The target is the chemotaxis protein CheW.

Target sequence: MGKEREEDIVLEDEEKGMYLTFELAHEYYGLWIGYVTEIIGILPFTEVPELPDYVRGIFNLRGRIIPLMDMRLRFKKEFVDYDERTCVIVIDVLDNTVGLIVDSVSEVVSFDEDDIIDQPMLSSEYSNQFIKSIGKVGDEVKLLLDCDRLLASQTIGILNTEKE

Starting binder sequence: GPLPASVAVFVLKARSRREARRELERLSAEFGVDYLPVRLGDDDDDDEEGVYLLLPPESALPRLSESQQRFAREAYAAFAAQ

In silico complex, binder last:
């Protein structure tokens, strides 16, 4: 088998411990900064019928058609109407580009290795399947997302087809 | 009212500081916003690659959502340039 991966330079990834933090229903989450391409306000979008409720639709981002995922609905939380605080975090994961609708964005936080704690599942909440670890910031904690699991839906893949 | 579509906070991954400046200038011209770069994770490891937040200046903040305004201000506080 090819061994090209062994020759890859392990770049010192200054973003390795950096997360964009955001809020959903008074809970705070972190998203690895390496996935994020931009943060925008909520924009008009086109609803697409027969999709899961958490796929609110698609919008045109400078010529690219991007699906929108409502993170409250993805985590089976109560939907709230969007307002002036609502943000869309545009991420790119394994050739899938998705806009994540969140209640608000907060800051970029750097976690040292000791500040990230892999935890066993502490509850049976539906959202826990999308949480990879816990990041500590002072007296607060951030629930760090597993974006691969978050975007594993076949619906997202279909909407993000490579055809244009 | 609807949020301004033309003003965004960008996360730019660049292979060098020169590439980052070129991209900053291009995006600033495209959107008519003089974005300010903030390099993330700038310890003593000054290699060619870097991650930047491209933040709108104070003069552009009224065009952003309240959440984006708070994000920009906190990013400046945490990652002050230079």

All structures here are predicted, and every judgment about binding is computed from those models rather than measured.

The first trial is Phe71Tyr, which gives a large loss in predicted affinity against the starting design, our initial reference. Phe71 sits on the binder's third helix and nestles among the target's Leu20, Ile39 and the strand from Val105 to Val108. With tyrosine there, the binder cannot be placed reliably, so there are no new contacts to read. The likely difficulty is that the added hydroxyl needs both room and a hydrogen-bond partner in a largely hydrophobic site.

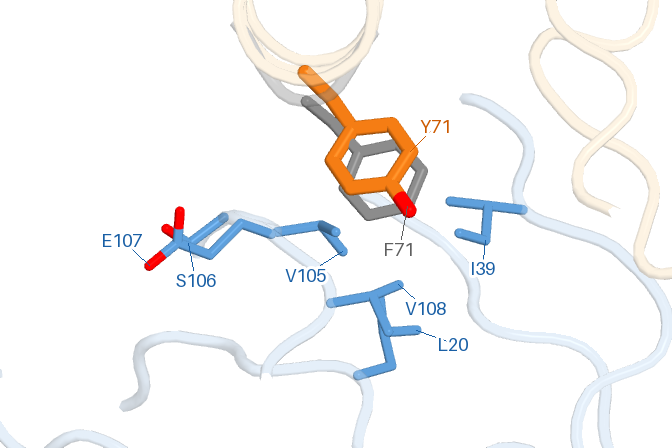
Phe71Tyr, with the old side chain in gray, the new one in orange, and target residues Leu20, Ile39 and Val105 to Val108 in blue. In every panel, a dashed line is a polar contact in that particular model; the text goes by what most predictions agree on, which may be fewer bonds.

Adding Val11Arg to the binder should make binding weaker. Val11, on the first strand, pairs its backbone with target Thr37 and rests against target Ile33, Val36 and Thr37. Arginine keeps the pairing, forms a salt bridge with target Glu15 and hydrogen-bonds to the backbone of target Gly34. However, it gives up the side-chain contacts with Ile33 and Thr37, and binder Lys13 loses its own bond to Gly34. The new polar interactions apparently do not repay what they displace.

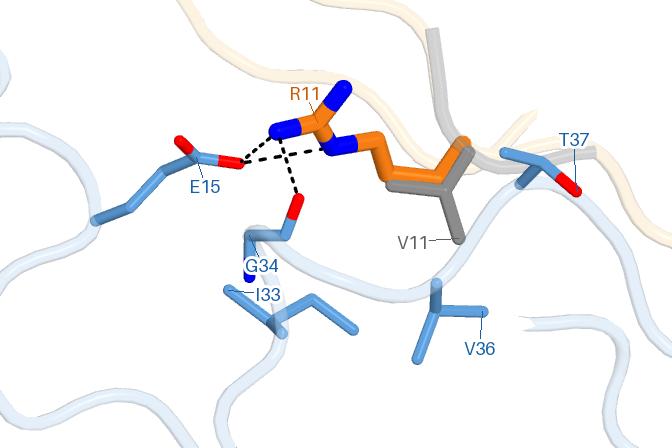
Val11Arg beside target Glu15, Ile33, Gly34, Val36 and Thr37.

If Val11Ile is applied instead, binding is expected to go down. Isoleucine retains all of valine's contacts and also reaches target Ile39, so the contacts do not explain the loss. The space may simply suit the smaller valine, which stays.

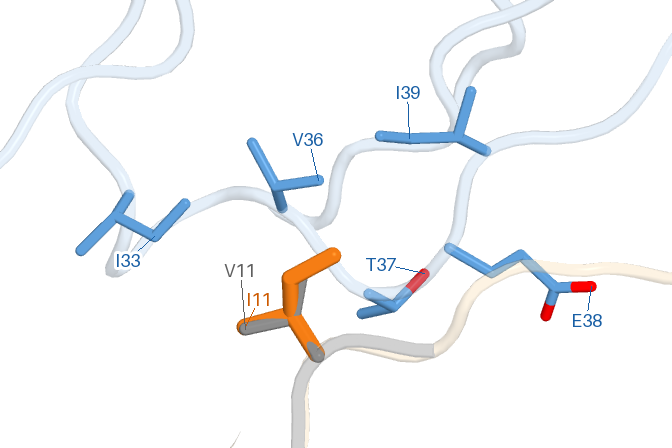
Val11Ile with target Ile33 and Val36 to Ile39.

For Gln68Met, the computed verdict is stabilizing for binding. Gln68, on the binder's third helix, hydrogen-bonds to the backbone of target Ile39 while lying against target Ile40 and Cys87. Methionine gives up that bond and makes nonpolar contact with all of these residues. Nearby, target Arg85 loses its contact with binder Ser67 and is no longer close to the like-charged binder Arg70. My reading is that this greasy patch prefers a flexible hydrophobic side chain to an amide that must shed water to enter. The Met68 design becomes the reference.

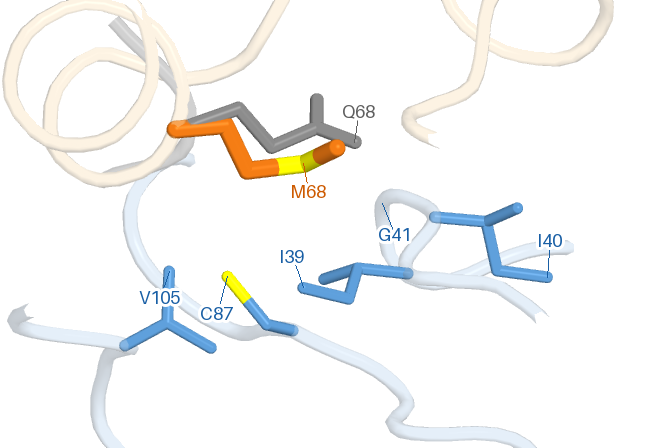
Gln68Met among target Ile39, Ile40, Gly41, Cys87 and Val105.

Once Ala8Ile is made on this new reference, the modelled interaction is undermined. Ala8, in the loop just before the binder's first strand, only grazes target Glu38, Ile39 and Ile40. Isoleucine makes fuller contact with Ile40, and binder Leu3 meets target Leu43, but binder Phe71 loses touch with target Ser106. Extra bulk here may disturb the seating of the helix, and alanine is kept.

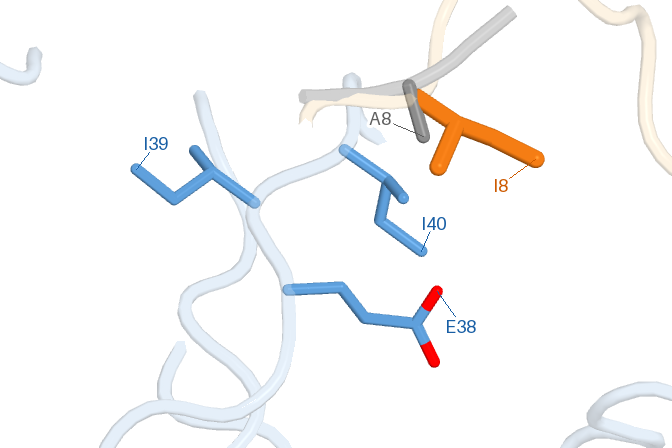
Ala8Ile next to target Glu38, Ile39 and Ile40.

The Val9Ser variant shows a loss in predicted affinity. Binder Val9, on the first strand, meets target Ile39 through both a backbone hydrogen bond and its side chain. Serine keeps only the backbone bond, and new contacts from binder Ala8, Lys13 and Ser67 do not compensate. Serine is more polar than valine and less inclined to form a strand, and either property could be responsible.

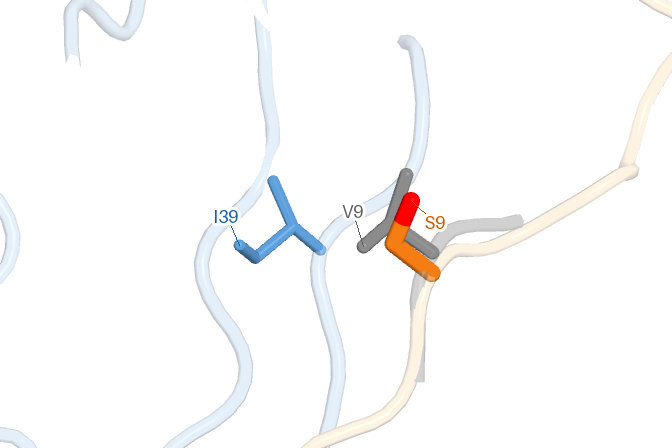
Val9Ser opposite target Ile39.

Adding Phe71Tyr, this time with Met68 in place, should weaken binding. The model now yields a pose, though a shifted one. Tyrosine still touches target Ile39, Val105 and Ser106, but no longer Leu20, Glu107 or Val108. Binder Ser67 leaves target Arg85 and Ser104 for Glu84, and binder Val9 loses its side-chain contact with target Ile39. Taken with the first trial, this suggests that the site cannot accept the hydroxyl without moving the binder.

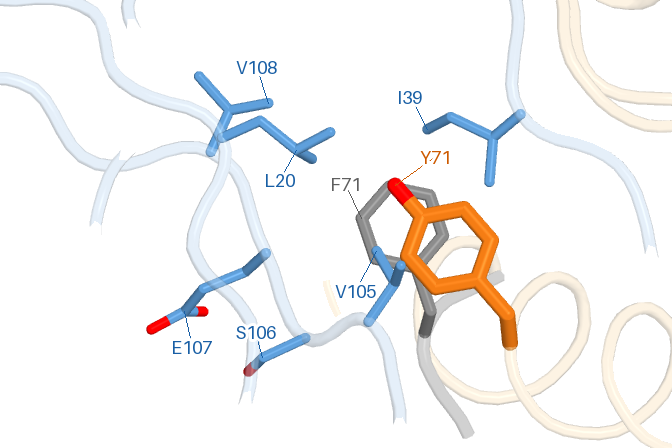
Phe71Tyr with target Leu20, Ile39 and Val105 to Val108.

If Leu40Asn is applied, predicted binding falls steeply. Leu40 lies in a binder loop and, in the reference, covers target Met18 and Ile33. The asparagine variant has no dependable bound structure. Since the two side chains are similar in size, the probable cause is that a polar amide makes a poor cover for this hydrophobic surface.

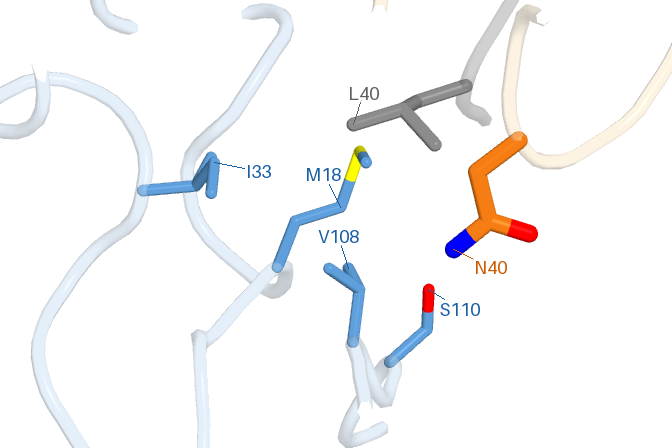
Leu40Asn near target Met18, Ile33, Val108 and Ser110.

Gly41Trp, at the next position in that loop, is computed to be about neutral for binding. The glycine just brushes target Met18, and tryptophan makes equally faint contact with target Glu14, while binder Phe79 gains a contact with Met18. The large ring seems to find little to bury itself against, and the mutation is not carried forward.

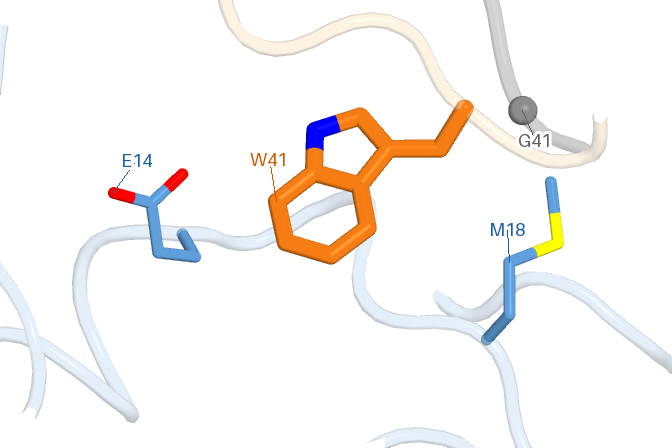
Gly41Trp with target Glu14 and Met18.

With Ser67Leu in place, the predicted interaction is badly undermined. Ser67, near the start of the binder's third helix, hydrogen-bonds to the backbone of target Arg85 and sits against target Ser104. Leucine has no hydroxyl to offer and ends up beside target Ser106 in a shifted pose. Binder Met68 comes away from target Ile40 and Cys87, and binder Phe71 from target Leu20. Although binder Leu3 and Lys13 gain contacts, the mutation appears to unseat the helix's main hydrophobic anchors.

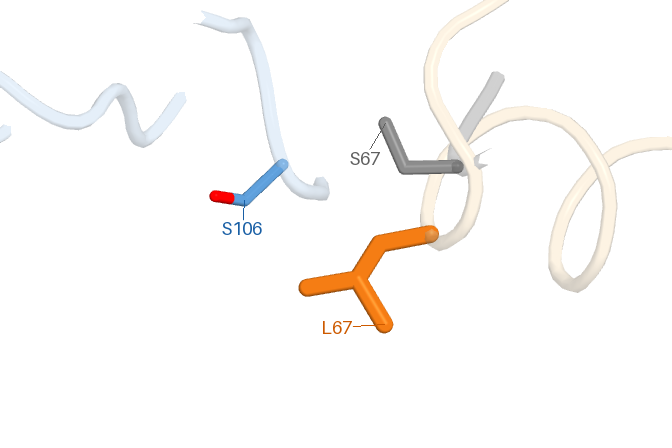
Ser67Leu beside target Ser106, with the old binder laid onto the new pose.

The Ser67Ala variant gives a large loss in predicted affinity. No trustworthy pose emerges, but the comparison with leucine is informative. Alanine is smaller than serine, so crowding cannot account for both results. What both replacements lack is the hydroxyl, which points to its hydrogen bonding with the target backbone as the feature that matters.

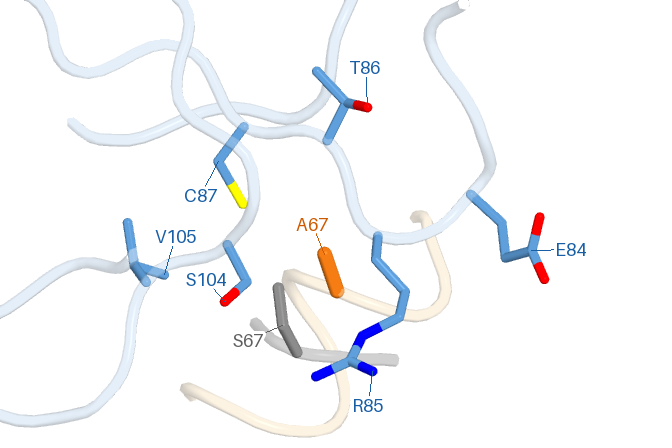
Ser67Ala among target Glu84 to Cys87, Ser104 and Val105.

Adding Val9Leu should make binding little different. Like valine, leucine holds both the backbone bond and the side-chain contact with target Ile39. Elsewhere, binder Ser67 gains a bond to the backbone of target Val105, while binder Asp43 approaches the like-charged target Glu14. The position seems to tolerate a larger aliphatic residue, but the reference is unchanged.

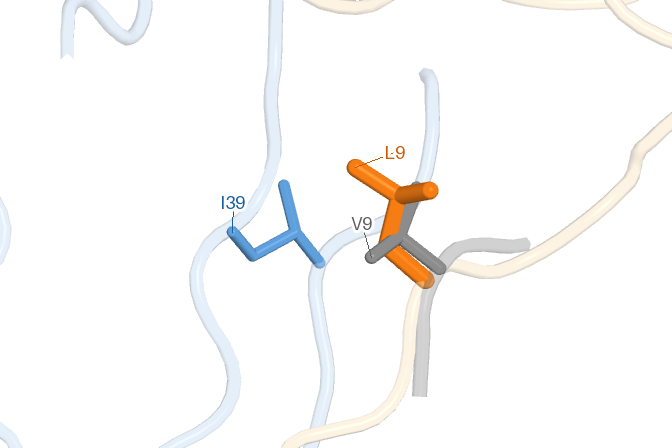
Val9Leu opposite target Ile39.

If Leu40Trp is applied, binding is predicted to drop sharply. Tryptophan keeps leucine's contact with target Met18 but exchanges Ile33 for Val108. A new salt bridge from binder Glu30 to target Arg62 does not rescue it, nor does a bond from binder Ser67 to the backbone of target Val105. Considering asparagine too, I infer that this position needs a side chain that is both nonpolar and close to leucine in size and shape.

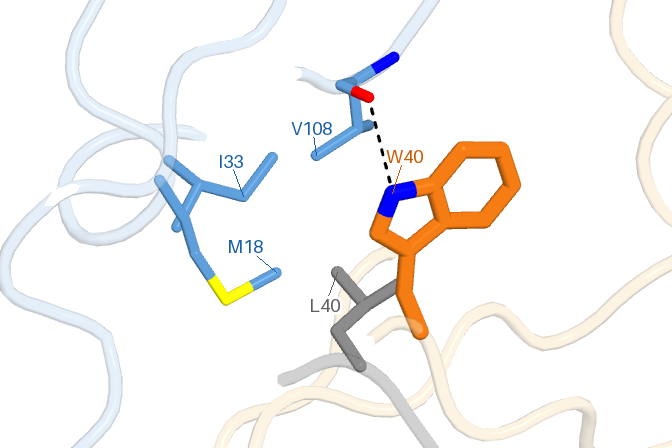
Leu40Trp with target Met18, Ile33 and Val108.

The computed verdict on Ser65Met is strongly destabilizing for binding. Ser65, in the loop leading into the binder's third helix, only skims target Glu84, Arg85 and Cys87, and the methionine variant cannot be positioned with confidence. Such light contacts do not explain so large an effect. A serine in this kind of position often caps the helix, and a long side chain might also lack room, but both ideas are conjecture.

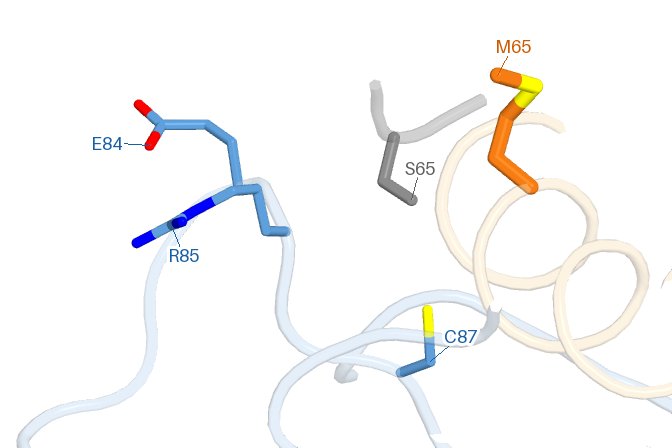
Ser65Met near target Glu84, Arg85 and Cys87, with the variant laid onto the earlier design's pose.

Once Leu53Ile is made, the modelled interaction is greatly weakened. Leu53, on the binder's third strand, has only a glancing contact with target Val108, and isoleucine has no consistent one. Binder Val51 picks up target Met18 and Ile33, binder Ser67 bonds to the backbone of target Val105, and binder Val9 loses its side-chain contact with target Ile39. These changes hardly account for the result. Moving the side chain's branch point may upset the binder's own packing beneath the interface.

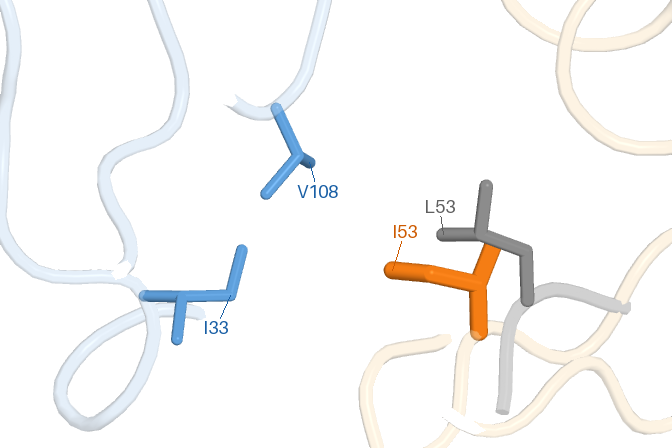
Leu53Ile with target Ile33 and Val108.

The Val9Ile variant brings a gain in predicted affinity. Isoleucine keeps the backbone bond to target Ile39 but loses valine's side-chain contact with it, so the benefit looks indirect. Further along the strand, binder Lys13 now touches target Gly34 and bonds to the backbone of target Val36, and binder Ser67 bonds to that of target Val105. Isoleucine combines leucine's hydrophobic bulk with valine's strand-favoring beta branch, whereas serine has neither, so a better-supported strand would fit all the results here. This design, carrying Ile9 and Met68, becomes the reference.

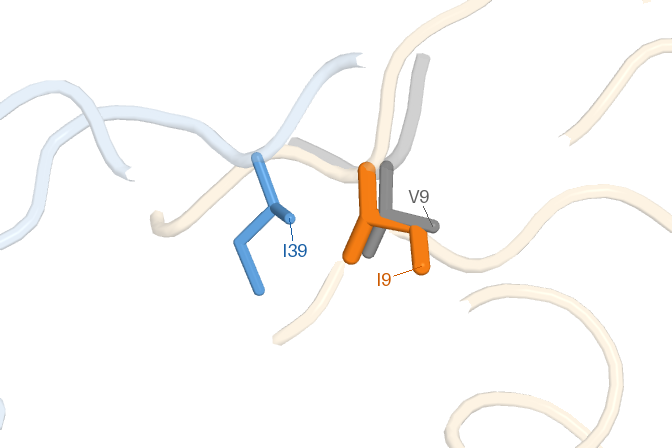
Val9Ile opposite target Ile39.

Adding Phe79Trp should leave binding about where it is. In the reference, Phe79 lies toward the end of the binder's third helix, against target Met18 and Val108. Tryptophan keeps only Val108, while binder Ser67 gains a contact with target Arg85. The larger ring seems to be accommodated without benefit, and phenylalanine stays.

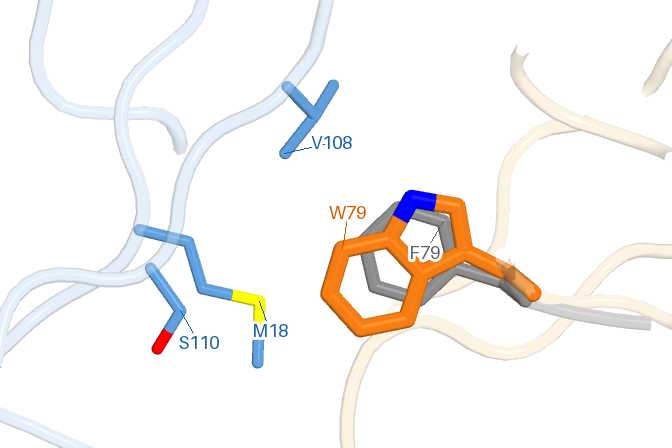
Phe79Trp near target Met18, Val108 and Ser110.

If Leu64Met is applied, predicted binding stays essentially flat. Neither side chain at this binder loop position makes lasting contact with CheW, which is probably why the exchange matters little. Binder Glu66 gains a contact with target Arg85, and binder Phe79 loses target Met18 and Val108, hinting that Phe79 is a secondary contributor. The mutation is not kept.

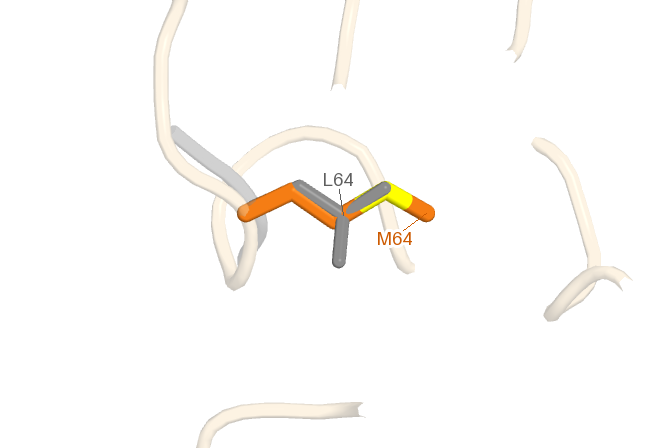
Leu64Met, with no target residue close enough to be drawn.

The best design overall is Val9Ile + Gln68Met, which has a confidently modelled interface and is predicted to bind far better than the starting design.

Final binder sequence: GPLPASVAIFVLKARSRREARRELERLSAEFGVDYLPVRLGDDDDDDEEGVYLLLPPESALPRLSESMQRFAREAYAAFAAQ

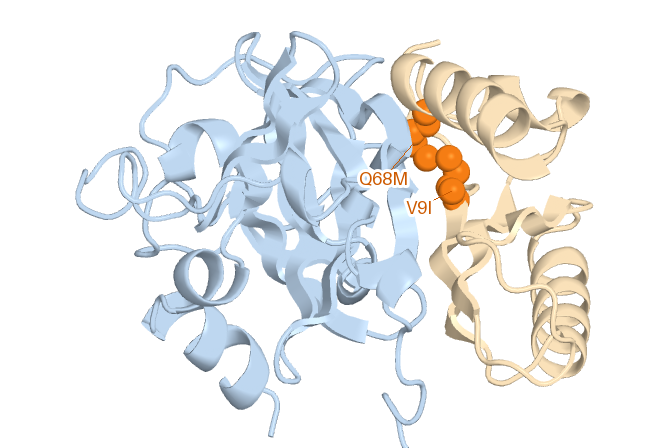
The whole final complex, with the target in pale blue, the binder in pale orange and the side chains from Val9Ile + Gln68Met as orange spheres.

The predictions favor a binder that grips CheW with a strand and a helix. On the strand, binder positions 9 and 11 pair through their backbones with target Ile39 and Thr37, and both do best with beta-branched hydrophobic residues: isoleucine at 9 and valine at 11. On the helix, the models prefer Ser67 for hydrogen bonds to the target backbone at Arg85 and Val105, Met68 for the patch formed by target Ile39, Ile40 and Cys87, and Phe71 for the site lined by target Leu20, Ile39, Val105 and Val108. Binder Leu40 adds a medium-sized nonpolar cover over target Met18 and Ile33.

The same predictions argue against polar groups at binder positions 9, 40 and 71, against extra bulk at 8, 11 and 40, and against removing the hydroxyl at 67. They also favor keeping binder Leu53 and Ser65, despite their limited contact with the target, whereas positions 41, 64 and 79 accept the substitutions tried without gain. A new salt bridge or an added contact is not enough by itself to improve predicted binding, and the mutations that do help are modest hydrophobic changes that leave the strand pairing and the helix anchors in place.